The starting design was an 84-residue minibinder modelled against a bacterial NTP pyrophosphohydrolase MazG-like domain-containing protein. All structures and binding changes described here were computed, and none was measured in the laboratory.

Target sequence: MRLQTYQHWLVEYYKLRQWYDYTPFIRLNFLTEEVGELAQAVRAYEIGRDRADEPPLSQQTRLAHIQEEIGDVLNNLLILAEKYQLDLAVIMQENQRKLTQRLEGKA

Starting binder sequence: GGVSVEEAAEFVRELYRIRHSPERFEVLRRFLEARGVDIQGYRGAPYLQLYSQNFGGWLATGDERYARAAVEYLRRYVEAALAR

Modelled complex:
Amino acid sequence: MRLQTYQHWLVEYYKLRQWYDYTPFIRLNFLTEEVGELAQAVRAYEIGRDRADEPPLSQQTRLAHIQEEIGDVLNNLLILAEKYQLDLAVIMQENQRKLTQRLEGKA
Amino acid sequence: GGVSVEEAAEFVRELYRIRHSPERFEVLRRFLEARGVDIQGYRGAPYLQLYSQNFGGWLATGDERYARAAVEYLRRYVEAALAR
């Protein structure tokens, strides 16, 4: 599935759930919280610090949790970009140009 | 008006308990709406941002100092959002 096709579906899904009309400030607050969830998932995978009152999780389950949280973070970024009418292809192309220029400047 | 320390703490614990559910954001919105606060408004927005930063820190680390700060910023957000 192409990223733009996913973003289009996502925007429609968020509209159906009445999640799309949150302001960019609120969307950013939600993104911050999802980054916290991702950080916890990464720590659990890398260090294995489970709470004593929960069963141990397999490494495969912990990796699946990271995948899920990356998706949640990505969704918030995709919605935020849409709220500002920013084209993700343009965002990625400009960033690639910037990084390429820095590498060539070192050479 | 506003929200007591005890009420805010109980609610923030509920949000933490359901932290993996995307529904928790709707739960937060309805909690605020029941108290006359429009989450879409900008009154008190810096306090809501600080709330989210500390709740996120609690999620990331498990450190209770973040939980306590999140509770206090939620209370201050409600106060600021209802002020004129």

The binder's third helix lay against a target helix, with S52, F55, L59 and A60 covering the stretch from target N29 to R43. A binder loop carrying I39, Q40 and Y42 met the region from target D21 to I26. From the binder's second helix, P22 touched target W19, F25 touched target F30, and R24 formed a salt bridge with target E33. Below, residues belong to the binder unless marked as the target's.

The first trial was L48A/A60L. L48 grazed target I26 and N29, while A60 rested on target G36 and hydrogen-bonded through its backbone to target R43. Predicted affinity was severely compromised, and the binder could not be placed reliably. Leucine may be too bulky for the close approach to target G36, although the loss of L48 could also have mattered.

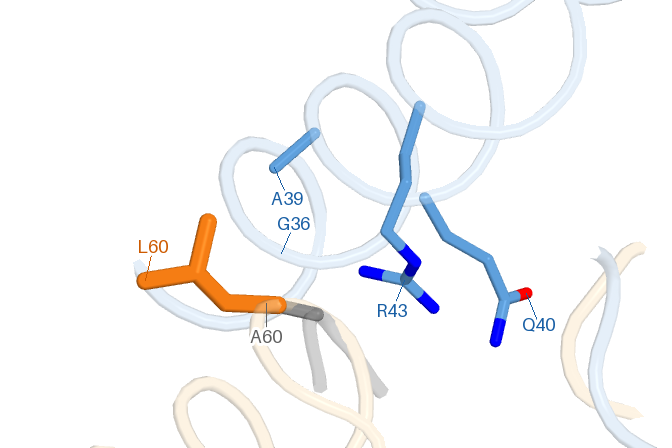
A60L near target G36, A39, Q40 and R43, with the old side chain gray, the new one orange and target residues blue. The close-ups each come from a single predicted structure, whose polar contacts are dashed; the discussion ignores those that don't recur across predictions.

Q40A/Y42I altered the loop. Q40 had touched target Y22 and hydrogen-bonded to the backbone of target D21 and T23, and Y42 had lain against target T23 and F25. The pair was predicted to be a major setback, with no dependable bound structure. Alanine cannot make glutamine's side-chain hydrogen bonds and isoleucine lacks tyrosine's flat ring, so either could have loosened the loop.

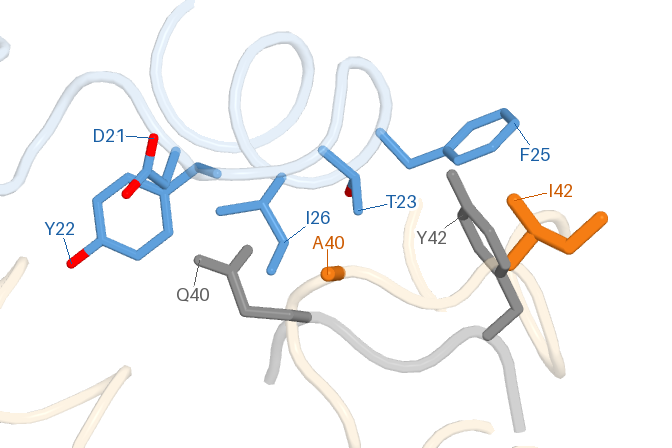
Q40A/Y42I beside target D21, Y22, T23, F25 and I26.

I39E/L59S replaced two hydrophobic residues: I39, which touched target Y22 and I26, and L59, which covered target E33, G36 and E37. Bearing these substitutions, the binder was expected to bind far less strongly, and its position became uncertain. Polar side chains probably served poorly at one or both of these packing sites.

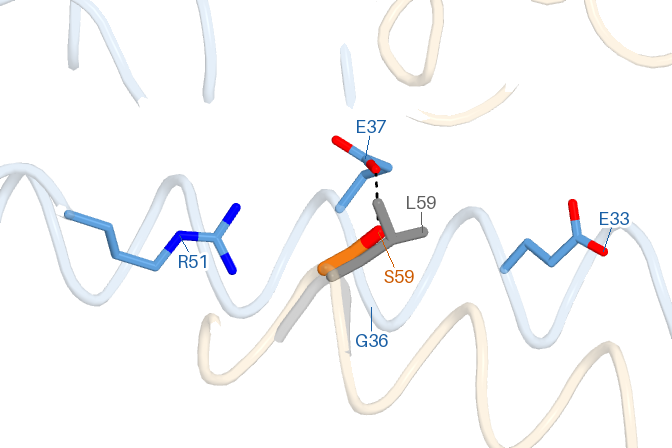
L59S with target E33, G36, E37 and R51.

S52Q/L59K changed the same leucine along with S52, which contacted target N29 and hydrogen-bonded to target E33. This variant was computed to be a much weaker binder than the working design and had no convincing placement. Lysine might seem suited to the nearby glutamates, but any attraction may have been outweighed by lost leucine packing or by crowding from the longer Q52.

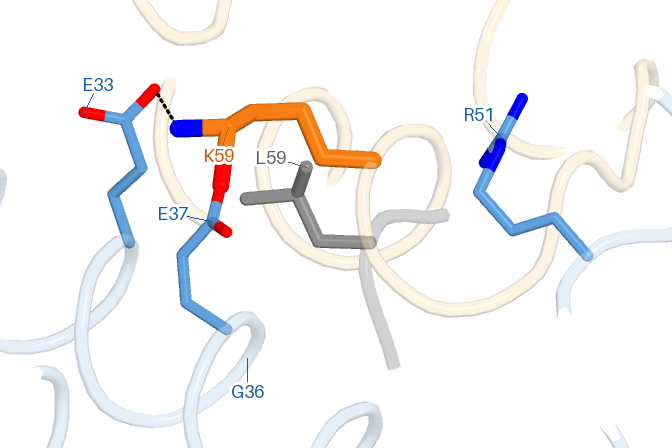
L59K with target E33, G36, E37 and R51.

E23R/L59Y put a ring at position 59 and reversed the charge of E23, a second-helix residue salt-bridged to target R17. Predicted affinity fell sharply, and no reliable complex emerged. Repulsion from target R17 and the bulk of tyrosine were both plausible causes.

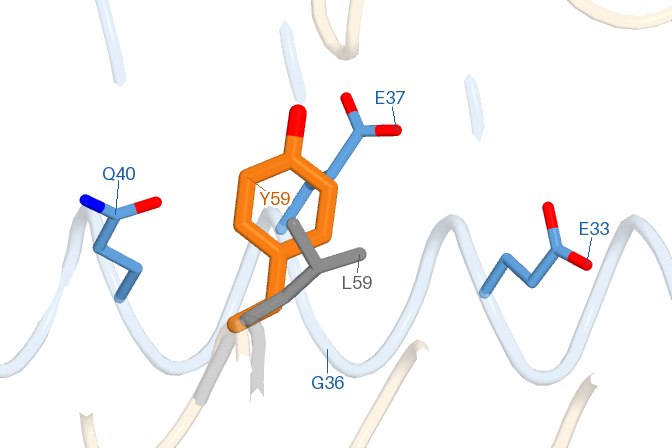
L59Y with target E33, G36, E37 and Q40.

R19A/I39N changed two loop residues. R19 had lain against target E37, near the like charge of target R51, and I39 against target Y22 and I26. The computed result was another large setback, with the binding mode unresolved. Any relief of repulsion apparently failed to repay the loss of arginine's reach, isoleucine's nonpolar surface, or both.

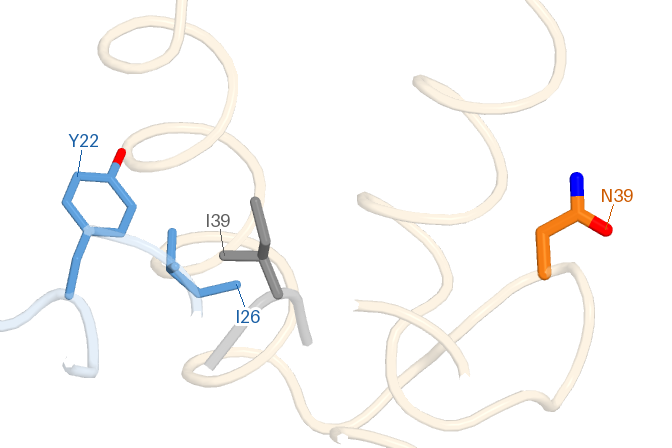
I39N, overlaid on the earlier design's pose, with target Y22 and I26.

P22Q/Q53L replaced the second-helix proline that touched target W19 and a third-helix glutamine that only brushed target T32. With these substitutions, the binder was predicted to bind more strongly, and it became the working design. Q22 kept the contact with target W19, reached target F30 and hydrogen-bonded to target Y22, while L53 settled against target T32. Nearby, S21 gained a contact with target F30 and a hydrogen bond to target E34, and R24 added a salt bridge to target E37. R19 and H20 let go of target E37, and E23 of target R17. Better packing and the rearranged polar contacts probably helped, but this trial could not divide the credit.

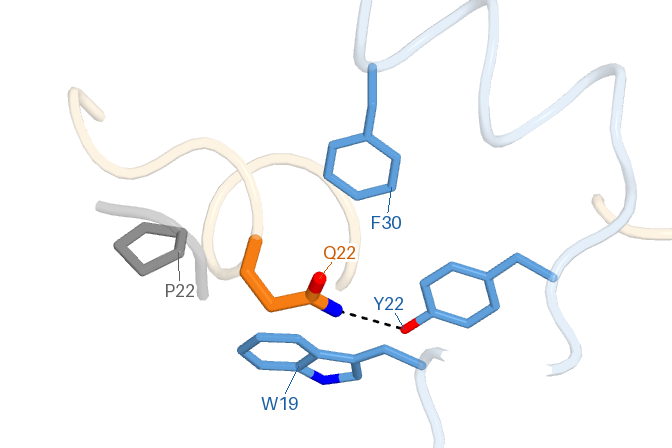
P22Q among target W19, Y22 and F30.

Y16M/R24Q came next. Y16, in the first helix, lay against target R51 and made a backbone hydrogen bond to it, while R24 bridged target E33 and E37. The variant was modelled as far weaker than the working design, without a trustworthy pose. Removing a positive charge between two glutamates was a likely cause, though losing the tyrosine ring may have contributed.

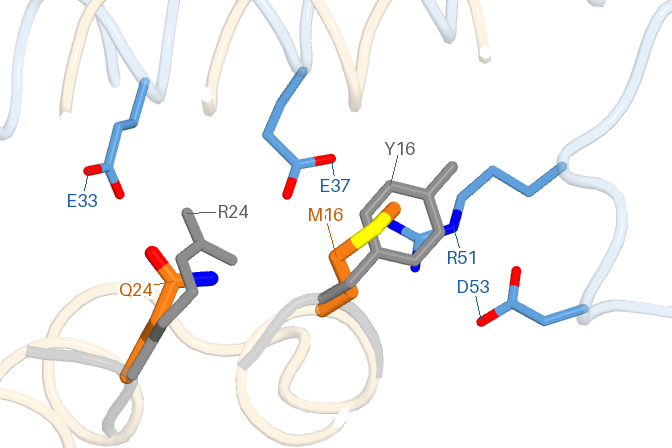
Y16M/R24Q, overlaid on the earlier design's pose, with target E33, E37, R51 and D53.

F55L/A60P altered the third helix, where F55 touched target E33 and the A60 backbone bonded to target R43. Predicted affinity was reduced. L55 still touched target E33, and P60 contacted target G36, A39 and Q40, but the hydrogen bond was gone. Proline may have strained the helix, or leucine may have filled the space less well than phenylalanine.

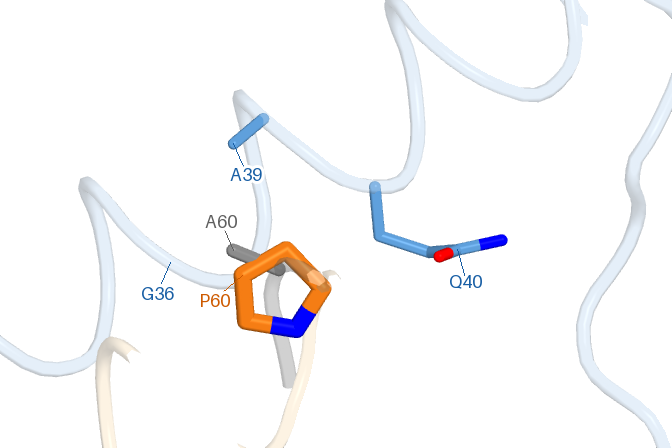
A60P facing target G36, A39 and Q40.

E14R/G57A changed residues in the first and third helices, neither in steady contact with the target. The pair was predicted to be an improvement and was carried forward. Neither new residue made a lasting contact, so the interface did not explain the gain. Alanine may have steadied its helix, or the added positive charge may have suited the acidic target surface.

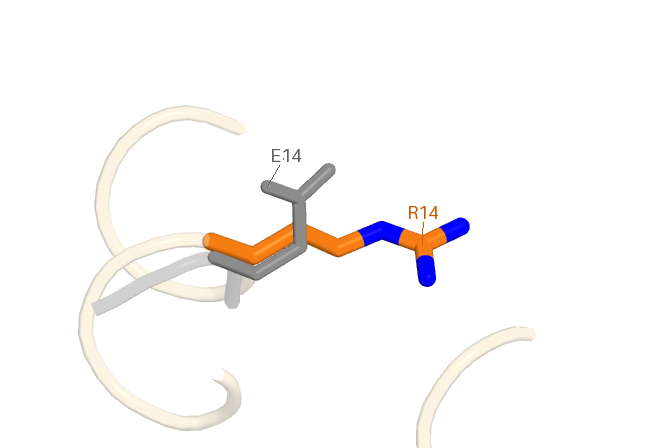
E14R, with no target residue close enough to be drawn.

Q22P restored the original proline in place of the glutamine that touched target W19 and bonded to target Y22. Bearing this substitution, the binder was expected to bind less strongly. P22 still met target W19, but the hydrogen bond disappeared, as did the S21 contacts with target F30 and E34. Y16 exchanged its backbone bond for other hydrogen bonds to target R51 and D53, and R19 regained target E37. Glutamine thus appeared useful in itself, perhaps also by positioning S21.

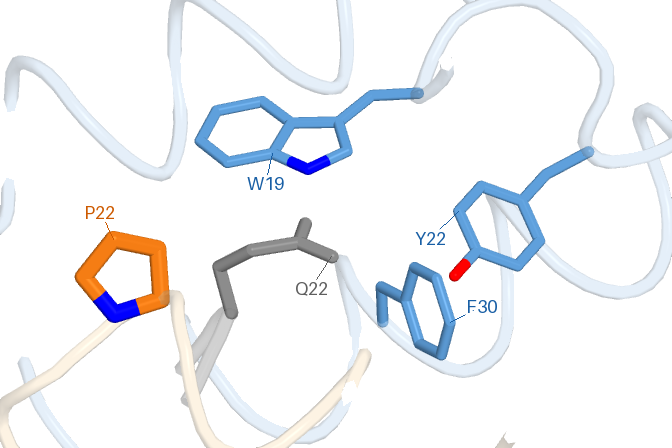
Q22P among target W19, Y22 and F30.

R24N changed only the arginine paired with target E33 and E37. This variant was computed to bind far more weakly than the working design and could not be placed with confidence. Short, neutral asparagine cannot form those salt bridges. Together with the earlier glutamine variant, this suggested that the site needs a long, positively charged side chain.

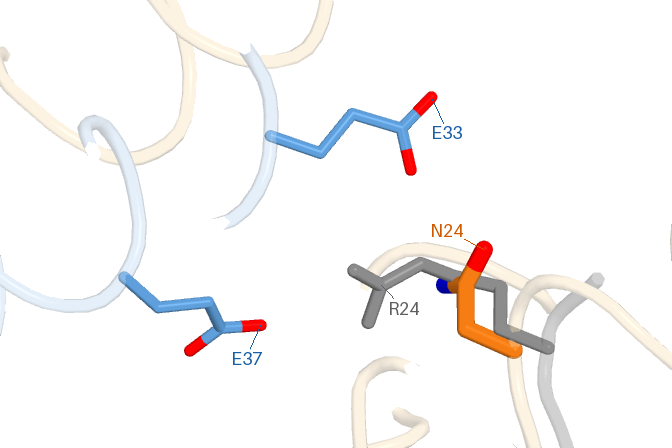
R24N opposite target E33 and E37.

Q22P/L53V again removed the glutamine at target W19 and Y22, and also shortened the leucine on target T32. Predicted affinity dropped steeply, further than with Q22P alone. The bond to target Y22, the S21 contacts and the Y16 backbone bond were lost, and V53 scarcely reached target T32. The extra penalty suggested that leucine's length, or its greater preference for helices, mattered at position 53.

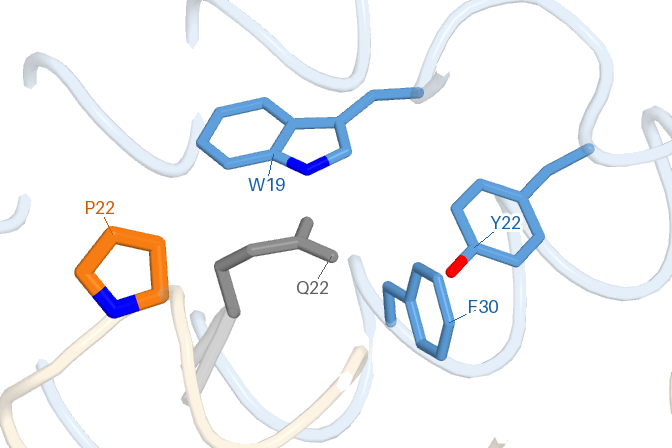
Q22P with target W19, Y22 and F30.

A60S added a hydroxyl to an alanine that by now only skimmed target G36, A39, Q40 and R43. It was predicted to be a large setback. S60 made a backbone hydrogen bond to target R43, but Q22 lost its bond to target Y22 and I39 left target I26. A polar group here may have shifted the whole binder, although the local contacts did not account for so large an effect.

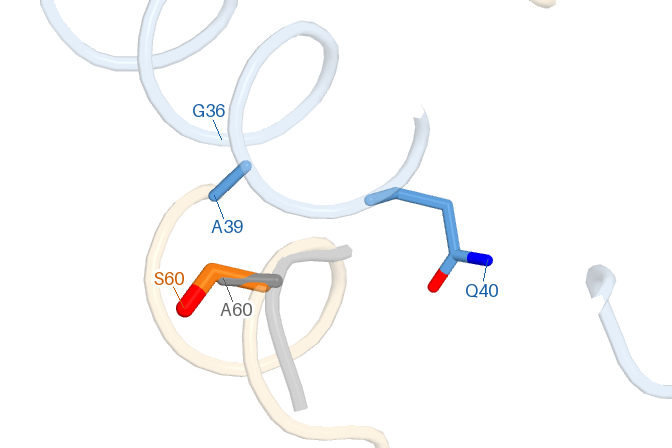
A60S facing target G36, A39 and Q40.

R19Q/F55K replaced R19, which now lay against target R51 and formed a salt bridge with target E54, and F55, which rested on target E33. So modified, the binder was expected to bind far less strongly, and no clear pose was found. The lost salt bridge, the lost aromatic packing, or both could have been responsible.

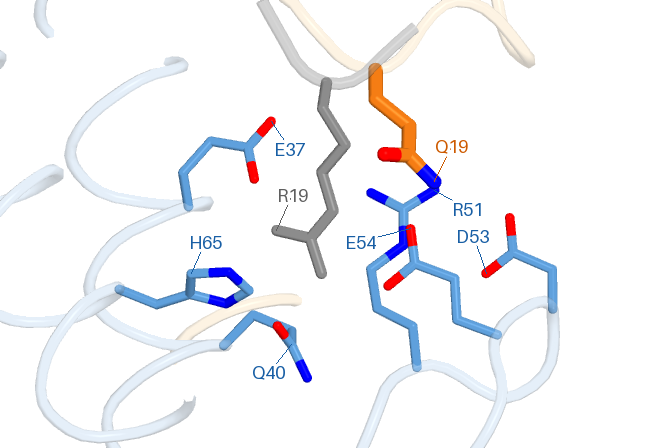
R19Q, overlaid on the earlier design's pose, with target residues including E37, R51 and E54.

I39R/L59F changed the isoleucine on target I26 and the leucine on target G36 and E37. The variant was modelled as much weaker than the working design. F59 kept leucine's partners, but R39 found none. H20 and S21 gained contacts with target W19 and E34, respectively, while Q22 lost its bond to target Y22 and Q40 lost its hold on target Y22 and T23. Arginine may have unseated the loop, though the larger F59 could also have moved the binder.

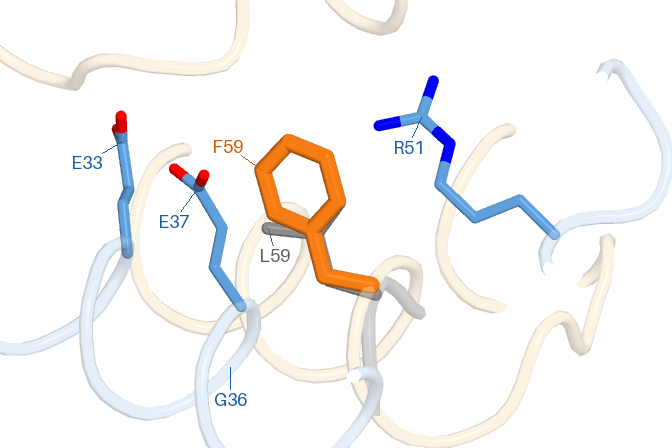
L59F with target E33, G36, E37 and R51.

Q49E placed a charge on a third-helix residue that lightly touched target F25, L28 and N29. Predicted affinity improved, and the substitution was kept. E49 packed against target F25, Q40 gained target I26, and L59 regained target E33, while S52 moved its hydrogen bond from target E33 to target N29. Since E49 formed no salt bridge with the target, the benefit probably came from a subtle reseating of the binder.

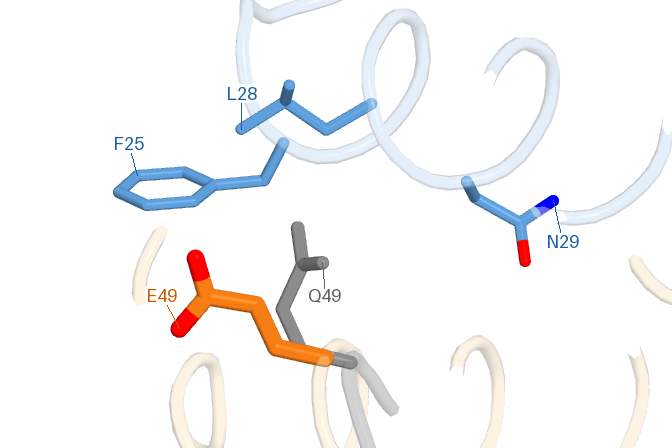
Q49E beside target F25, L28 and N29.

V27A/W58Y reduced two side chains in the second and third helices, neither of which consistently touched the target. The pair was computed to be an improvement and was retained. A27 and Y58 made no steady target contact either, leaving the gain unexplained, although altered packing within the binder was one possibility.

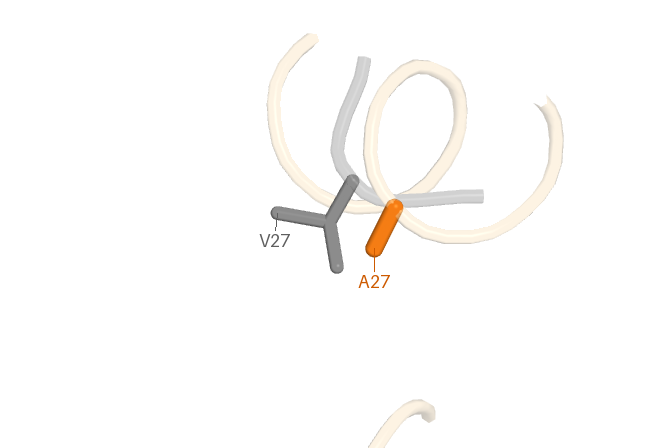
V27A, with no target residue near enough to be shown.

This design was the best overall. It carried E14R/P22Q/V27A/Q49E/Q53L/G57A/W58Y, had a confidently modelled interface, and was predicted to bind far better than the starting design.

Final binder sequence: GGVSVEEAAEFVRRLYRIRHSQERFEALRRFLEARGVDIQGYRGAPYLELYSLNFGAYLATGDERYARAAVEYLRRYVEAALAR

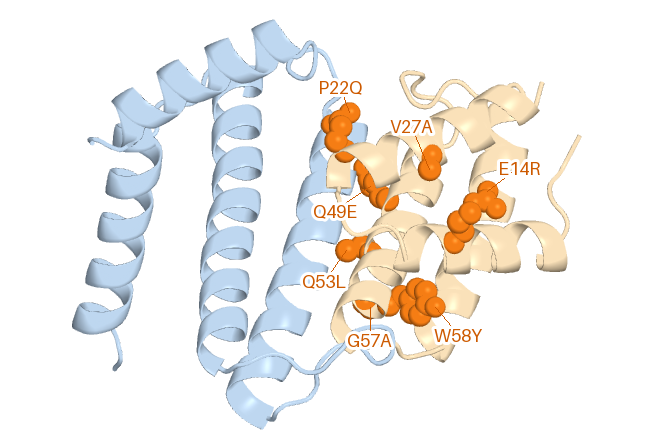
The whole final complex, with the target pale blue, the binder pale orange and side chains that differ from the start as orange spheres.

Against this target, the predictions favor an arginine at binder position 24 to span target E33 and E37, a glutamine at 22 to meet target W19 and Y22, and a small, nonpolar alanine at 60 over target G36. Glutamate is preferred to glutamine at 49, beside target F25, and leucine to valine at 53, near target T32. Paired substitutions give less direct support for hydrophobic I39 on target I26, for F55 and L59 along the target helix, for Q40 and Y42 in the loop, and for Y16 and R19 near target R51. The predictions disfavor neutralizing position 24, returning proline to 22 or enlarging 60, and every variant that replaced I39 or L59 fared much worse. With those contacts preserved, they leave room for gains at positions that do not touch the target.